# Designing a minibinder for a bacterial DUF3244 domain

Our target is a bacterial DUF3244 domain-containing protein: MKKLFTILMLSFVMFAGSNIIKAQSCDMLYFCVKYDGKEVDCADRFTTGKITVMAKLSKPVYFTKVTVQADKYNPREGKFEYYKDYEFDTDSDMTYIYFKDIEFNDKGIYRVFLLDPEKNTITSALVEITN

We start from this 86-residue helical binder: SEELAEEARELLRENFDDDELLRLAMIFVRFARGHRIVDEEEAYRYFINFLTPEDREELEDMADDDEERRELFEAMVIVNPDLLAQ

The predicted pose of the binder on its target:
Amino acid sequence: MKKLFTILMLSFVMFAGSNIIKAQSCDMLYFCVKYDGKEVDCADRFTTGKITVMAKLSKPVYFTKVTVQADKYNPREGKFEYYKDYEFDTDSDMTYIYFKDIEFNDKGIYRVFLLDPEKNTITSALVEITN
Amino acid sequence: SEELAEEARELLRENFDDDELLRLAMIFVRFARGHRIVDEEEAYRYFINFLTPEDREELEDMADDDEERRELFEAMVIVNPDLLAQ
Repeated sequence: MKKLFTILMLSFVMFAGSNIIKAQSCDMLYFCVKYDGKEVDCADRFTTGKITVMAKLSKPVYFTKVTVQADKYNPREGKFEYYKDYEFDTDSDMTYIYFKDIEFNDKGIYRVFLLDPEKNTITSALVEITN
Repeated sequence: SEELAEEARELLRENFDDDELLRLAMIFVRFARGHRIVDEEEAYRYFINFLTPEDREELEDMADDDEERRELFEAMVIVNPDLLAQ
């Protein structure tokens, strides 16, 4: 760890400007073990396997097709990289939607997006997958 | 800056293997999800004071003293803006 001392003494102020105050969104994306008429065992951490992605939107989804995309964090590069995506049909008036069978086979940190047909982000959230 | 971020990433890679880097990122993201930080000078103390016992023990295995733990925290802030931005 000796080299870290040299760099970090010069970089103390980088934290505050980028991440403390963010634009607020009323749209929510979150994760559950399953949906069977209601959400079951919602969490932000799961073992490998299939989970359900939940969306609660402040306004109707508007589109009749959306994409759930997961990007996996690469700790060596400090960046998210494409992992997998799934297309779903929706009704344009929906505000509460479940997306079943979203599969994670590898431990890691993932950022999951709900995307419109032009690949613009409607909402996103992080989930952890453990072994 | 991006140059500083890349240098910090290189130093982290020199000190930690991929599994350790992922564990650090997981500790950091648990903090980032649960807390809103408005004061950069106090951010490290807030981070350290709110760790679970398990996360604290893991961080202490990776860094020998408070100065090293602070430097790890600052490195994680620099290299993981995407974990905080969303």

The site has a strand surface, where the target's Tyr73, Phe80, Ile109 and Leu126 lie among charged residues such as Asp44, Lys107 and Glu128. Beside it is a loop carrying Pro75, Arg76 and Glu77, and the target also offers a largely hydrophobic N-terminal stretch.

All the structures and binding effects here are computed predictions rather than experimental measurements. Each candidate is built on the running best and compared with it. Residues belong to the binder unless I assign them to the target.

1. We begin with Glu41 to Val, Ala75 to Ile and Asp82 to Trp, which together are predicted to be damaging. No reliable pose emerges. Ala75, in helix 5, rests on target Leu8, and the loop residue Asp82 on target Phe80, while Glu41 has no steady partner. Larger side chains may crowd those contacts. We keep the starting design.

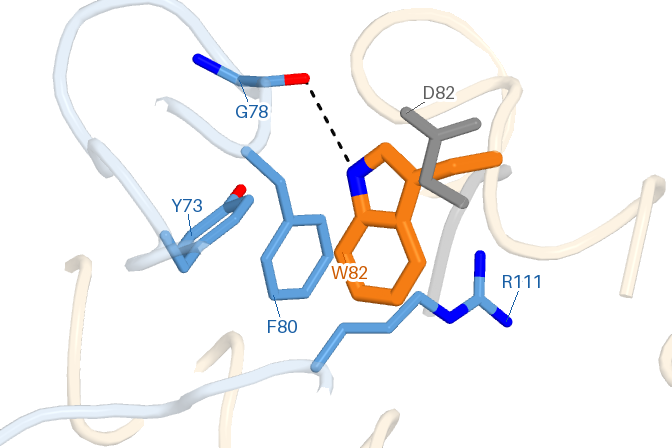
Asp82 to Trp near target Tyr73, Phe80 and Arg111, with the old side chain gray, the new one orange and target residues blue. The close-ups each come from a single predicted structure, whose polar contacts are dashed; the text follows the consensus of the predictions, so the two can differ.

2. Glu71 to Gln with Ala85 to Asn is predicted to be advantageous. In helix 5, Glu71 lies against target Phe5 and Leu8, and Gln keeps only Phe5. Position 85 makes no steady contact either way. A neutral amide may suit these greasy surroundings better than a charge, though the contacts alone don't explain the gain. This becomes the running best.

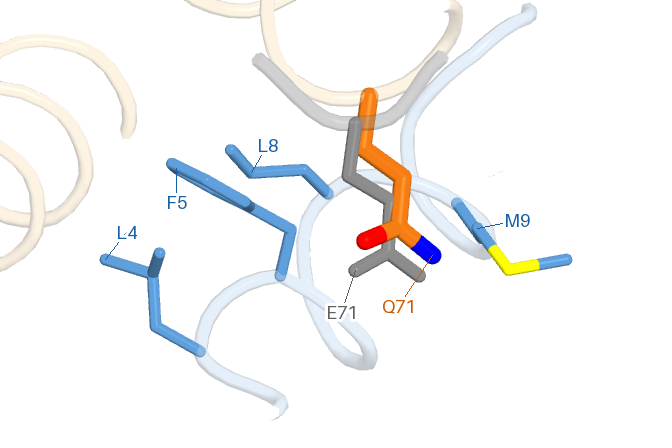
Glu71 to Gln beside target Phe5 and Leu8.

3. Next come Arg9 to Leu, Ala25 to Thr and Glu40 to Leu, predicted to be severely damaging. The binder has no dependable placement. In the running best, Arg9 of helix 1 hydrogen-bonds to the backbone of target Glu77, which a leucine side chain cannot do. Ala25 meets target Tyr73 and Glu40 meets target Ala16, so any of the changes could matter.

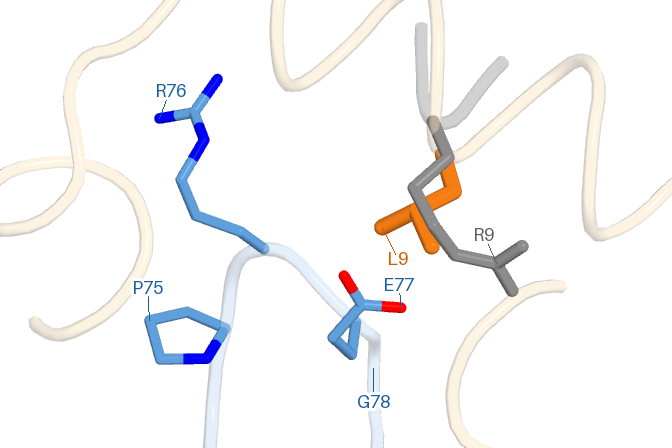
Arg9 to Leu by target Arg76 and Glu77.

4. For Met62 to Gln, Glu68 to Ala and Glu74 to Asp, the prediction is strongly damaging, and the pose is uncertain. Met62 grazes target Met1, Glu68 leans on it, and Glu74 contacts target Phe12. Shortening the glutamates may loosen helix 5 from the N-terminal stretch.

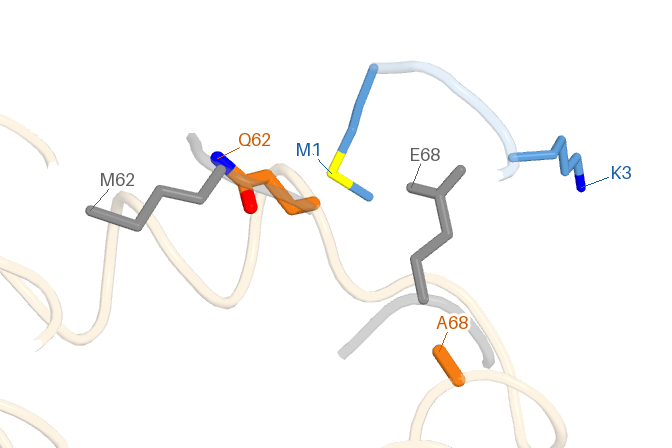
Met62 to Gln and Glu68 to Ala, overlaid on the earlier pose near target Met1 and Lys3.

5. Leu12 to Met, Arg13 to Asn and Glu68 to Leu are predicted to be very damaging, leaving no convincing complex. Arg13, in helix 1, bonds to the backbone of target Arg76 and forms a salt bridge with target Glu77. Short, neutral Asn cannot replace that bridge. The contacts of Leu12 with target Leu4 and Glu68 with target Met1 are also at stake.

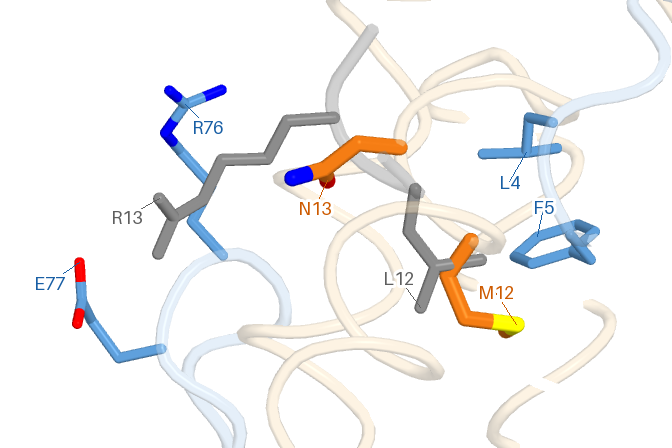
Arg13 to Asn and Leu12 to Met, overlaid on the earlier pose near target Leu4, Arg76 and Glu77.

6. Ala25 to Thr and Glu40 to Leu return with Glu74 to Asn, a combination predicted to be highly advantageous. The pose shifts. Thr25, in helix 2, keeps target Tyr73 and reaches target Ile109, plausibly filling space that alanine leaves. Leu40 trades target Ala16 for a light touch on target Phe12, which position 74 releases. Comparison with candidate 3 suggests that Leu9 was the trouble there, or that Asn74 is needed here. We carry all three changes forward.

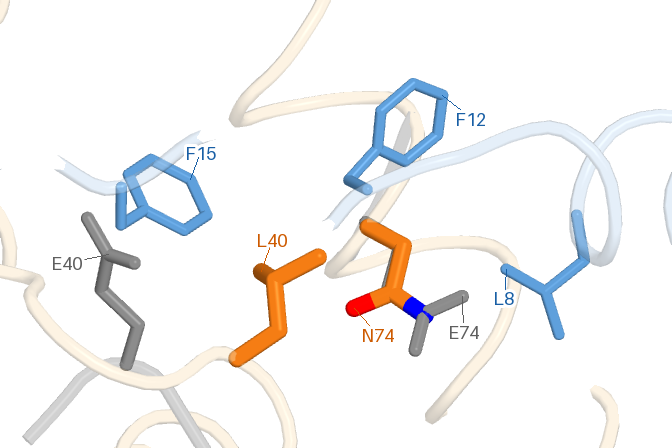
Glu40 to Leu and Glu74 to Asn near target Leu8, Phe12 and Phe15, with the old binder overlaid on the new pose.

7. Now Leu11 to Phe, Arg36 to Glu and Asp82 to Ala are predicted to be advantageous. Where Leu11 only brushes target Leu4, the broader ring lies against target Lys3, Leu4 and Phe5. Position 36 moves from target Gly17 and Asn19 to target Phe15. Ala82 keeps target Phe80 and adds a backbone hydrogen bond to target Arg111. Elsewhere, the backbones of Phe16 and Asp17 bond to target Arg76, while Arg9 and Arg13 lose their hydrogen bonds to that loop. This is our new running best.

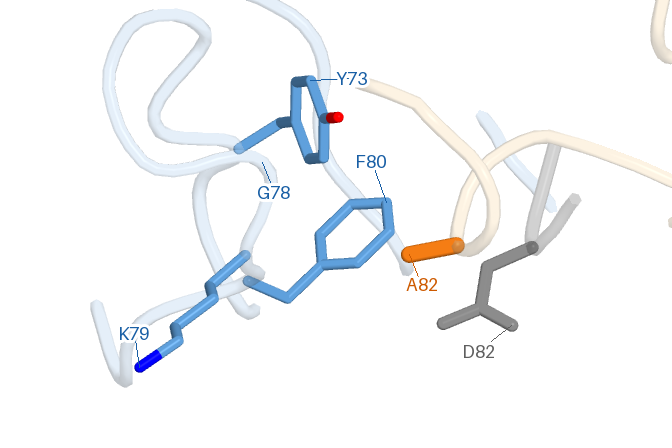
Asp82 to Ala beside target Tyr73 and Phe80.

8. Leu21 to Tyr with His35 to Leu is predicted to be severely damaging, and no trustworthy pose is found. His35 has no steady partner, but Leu21, in helix 2, nestles against target Pro75 and Arg76. That spot may not accept a large ring.

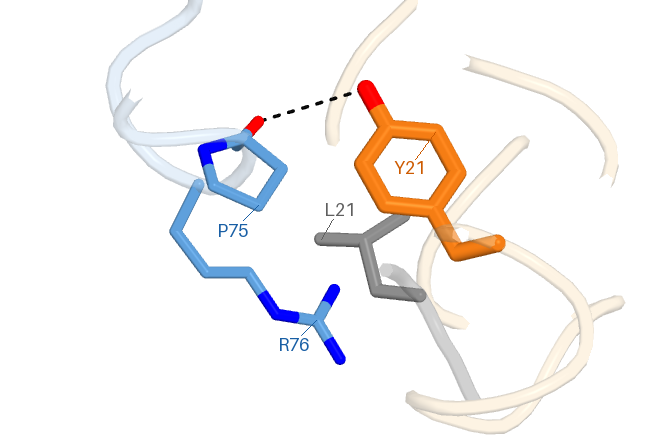
Leu21 to Tyr beside target Pro75 and Arg76.

9. With Met26 to Lys and Val38 to Thr, the predicted effect is heavily damaging. The placement becomes unreliable. Val38 only skims the N-terminal stretch, whereas Met26 of helix 2 spans target Gly108, Ile109, Glu128 and Thr130. Partly burying a charge there is probably costly.

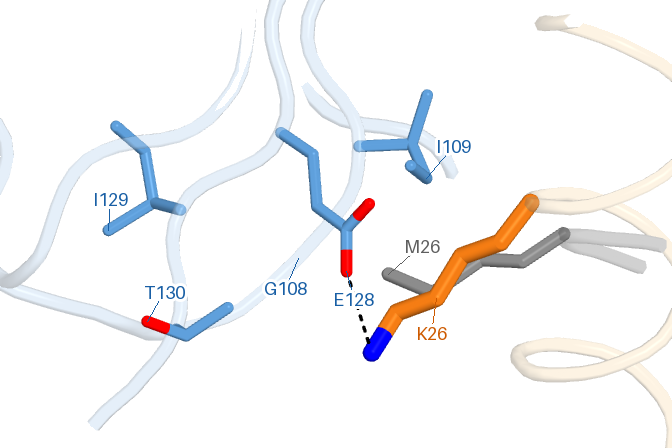
Met26 to Lys over target Gly108, Ile109, Glu128 and Thr130.

10. Leu4 to Glu with Met26 to Glu is predicted to be strongly damaging. Glu4 gives up target Ile7 and just grazes target Leu10. Glu26 retains only target Ile109, and Arg30 stops packing against target Glu128. Both charges have now fared badly at position 26, suggesting a need for a nonpolar side chain, although neither is tested alone.

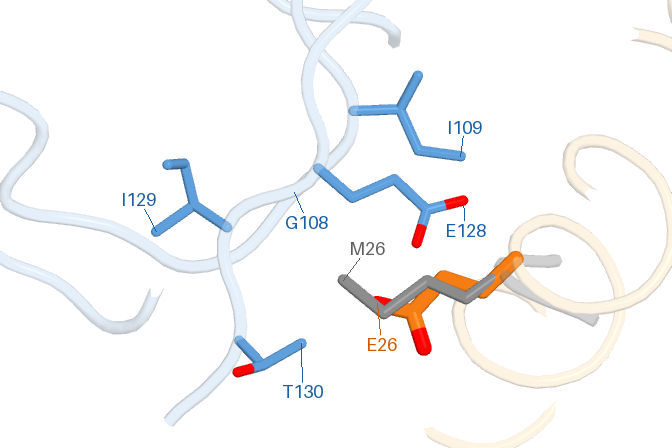
Met26 to Glu over target Gly108, Ile109, Glu128 and Thr130.

11. Leu21 to Ile and Ile37 to Val are predicted to be very damaging, with no settled pose. Ile37, in a loop, has no steady contact to lose. So I suspect that position 21 needs leucine's particular shape against target Pro75 and Arg76.

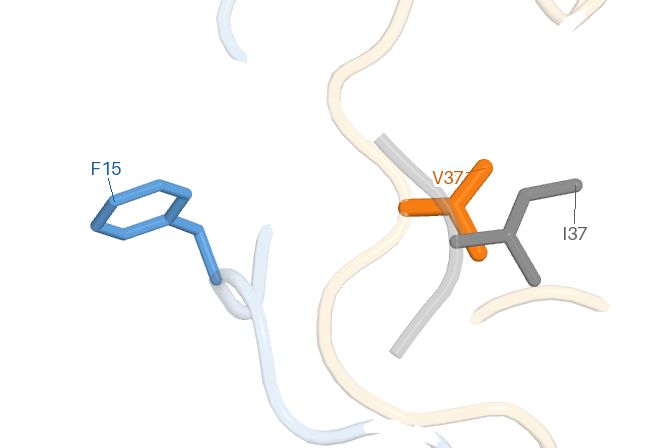
Ile37 to Val, overlaid on the earlier pose near target Phe15.

12. Take Arg13 to His, Leu21 to Val and Leu40 to Tyr: the prediction is severely damaging, without a credible complex. By now Arg13 only brushes target Arg76, and Leu40 rests on target Met9. Every replacement of Leu21 so far accompanies a large loss, which supports the shape argument, though other changes always come along.

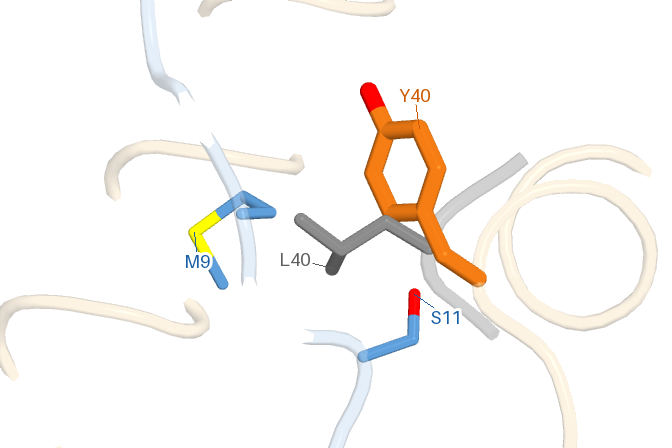
Leu40 to Tyr, overlaid on the earlier pose near target Met9 and Ser11.

13. Val29 to Trp, Asp39 to Gln and Tyr46 to Leu are predicted to be damaging. Only position 29, in helix 2, steadily touches the target. Trp keeps target Ile109 and adds target Leu126, but Thr25, Arg30 and Arg33 lose their packing on target Ile109, Glu128 and Leu126, respectively. The ring may displace its neighbors, and new contacts elsewhere apparently don't compensate.

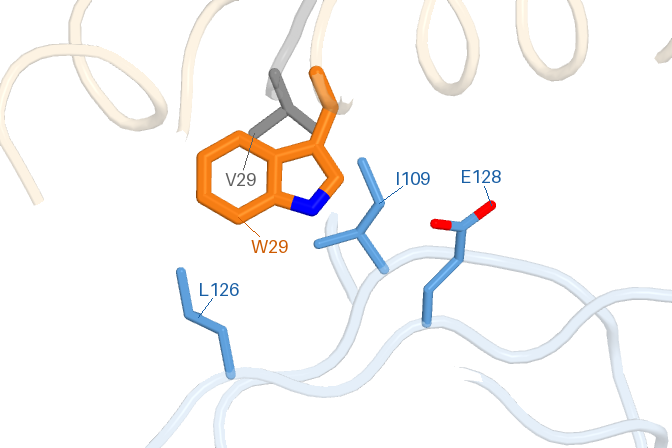
Val29 to Trp among target Ile109, Leu126 and Glu128.

14. The set of Phe11 to Leu, Asp17 to Ser and Glu36 to Lys is predicted to be damaging. Leu11 again just grazes target Leu4, and Lys36 leaves target Phe15. The backbone bonds from positions 16 and 17 to target Arg76 disappear, while Arg9 and Arg13 re-engage that loop. Much of candidate 7's arrangement is undone, which likely explains the loss.

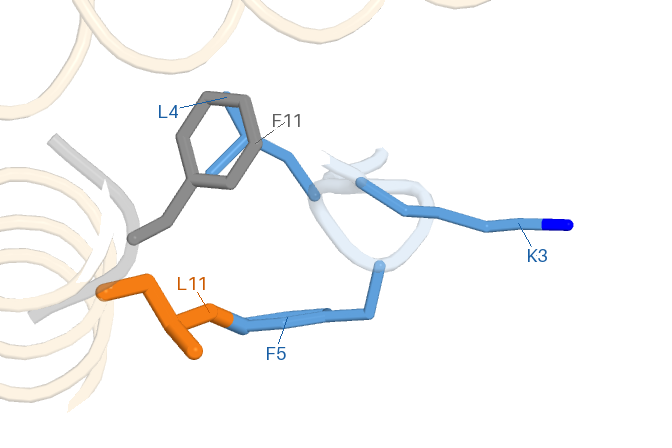
Phe11 to Leu beside target Lys3, Leu4 and Phe5.

15. Phe16 to Leu, Ala75 to Leu and Gln86 to Phe are predicted to be highly damaging. The pose moves. Leu16 preserves the backbone bond to target Arg76, but Leu75 loses alanine's contact with target Phe5. At the binder's tail, Phe86 stays on target Leu126, yet cannot make glutamine's hydrogen bond to target Arg111.

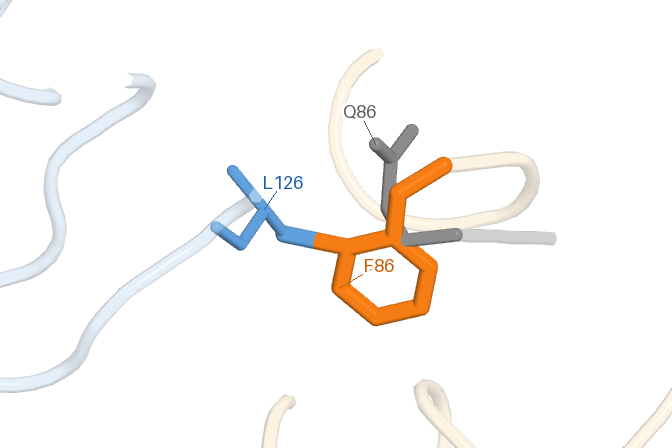
Gln86 to Phe beside target Leu126, with the old binder overlaid on the new pose.

16. For Arg30 to Asp, Asp39 to Leu and Tyr46 to Phe, we get a strongly damaging prediction and no dependable pose. Only Arg30, in helix 2, has steady contacts, including a salt bridge to target Glu128 despite target Arg45 nearby. Aspartate would probably turn that attraction into repulsion.

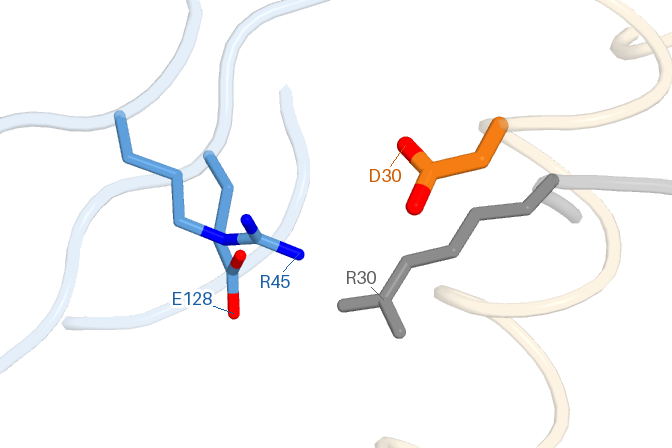
Arg30 to Asp near target Arg45 and Glu128.

17. Leu4 to Phe with Leu83 to Ala is predicted to be very damaging, and the docking is uncertain. Leu4 lies on target Ile7, where a ring may fit poorly. Leu83 covers target Tyr73 and Phe80, and alanine would likely leave those aromatics exposed.

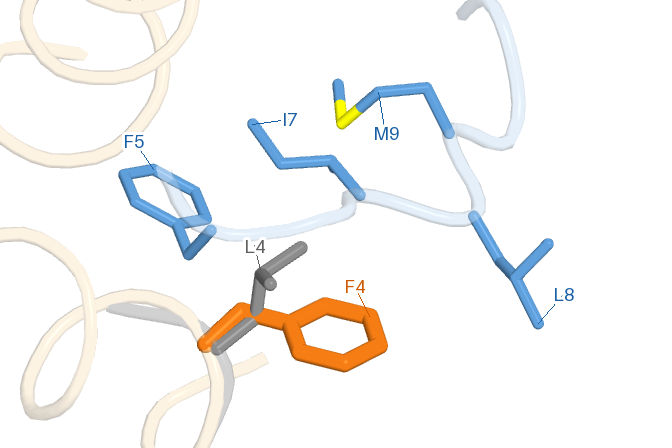
Leu4 to Phe, overlaid on the earlier pose near target Phe5, Ile7 and Leu8.

18. Glu36 to Arg, Gln71 to Glu and Ala82 to Asp restore starting residues and are predicted to be severely damaging. No reliable pose remains. In the running best, Glu36 contacts target Phe15, Ala82 sits on target Phe80, and Gln71 bonds to the backbone of target Phe5. If its amide donates that bond, glutamate cannot substitute.

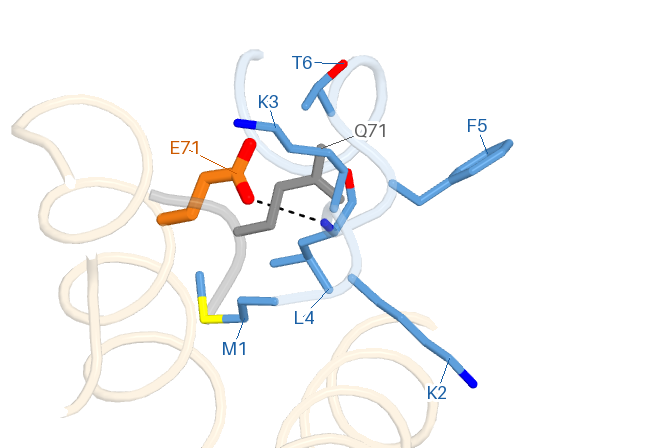
Gln71 to Glu along target Lys3, Leu4, Phe5 and Thr6.

The best design overall is candidate 7, which also carries the changes from candidates 2 and 6. It is predicted to be far better than the start, with a confidently modelled interface: SEELAEEAREFLRENFDDDELLRLTMIFVRFARGHEIVDLEEAYRYFINFLTPEDREELEDMADDDEERRQLFNAMVIVNPALLNQ

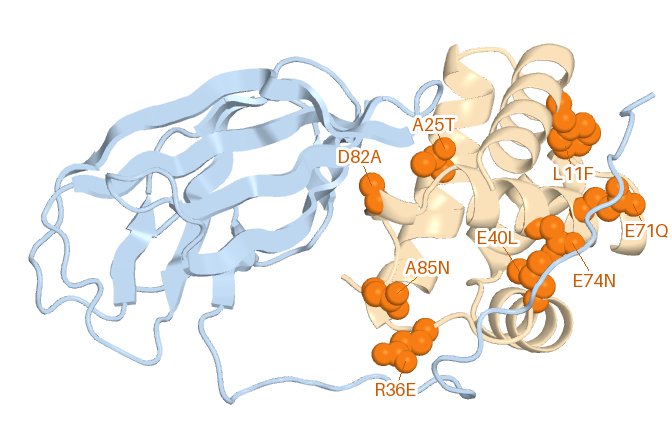
The whole final complex, with the target pale blue, the binder pale orange and side chains that differ from the start as orange spheres.

So what does this target want? Since changes come in groups, preferences at single positions remain inferences. The predictions favor an interface carried by helix 2: leucine at 21 against target Pro75 and Arg76, modest side chains such as Thr25 and Val29 on target Ile109, and nonpolar Met26 across the strands. Around these sit salt bridges, from Asp18 and Asp19 to target Arg76 and Lys107, and from Arg30 and Arg33 to target Glu128, with Arg33 also reaching target Asp44.

Along the target's N-terminal stretch, they favor aromatic Phe11, aliphatic Leu4 and Leu40, neutral Gln71 and Asn74, and small Ala75. In the tail, they favor small Ala82 and hydrophobic Leu83 on target Phe80, with polar Gln86 bonding to target Arg111. They disfavor reshaping Leu21, a charge at 26, an acid at 30, trimming Leu83, and extra bulk at 29, 75 or 82.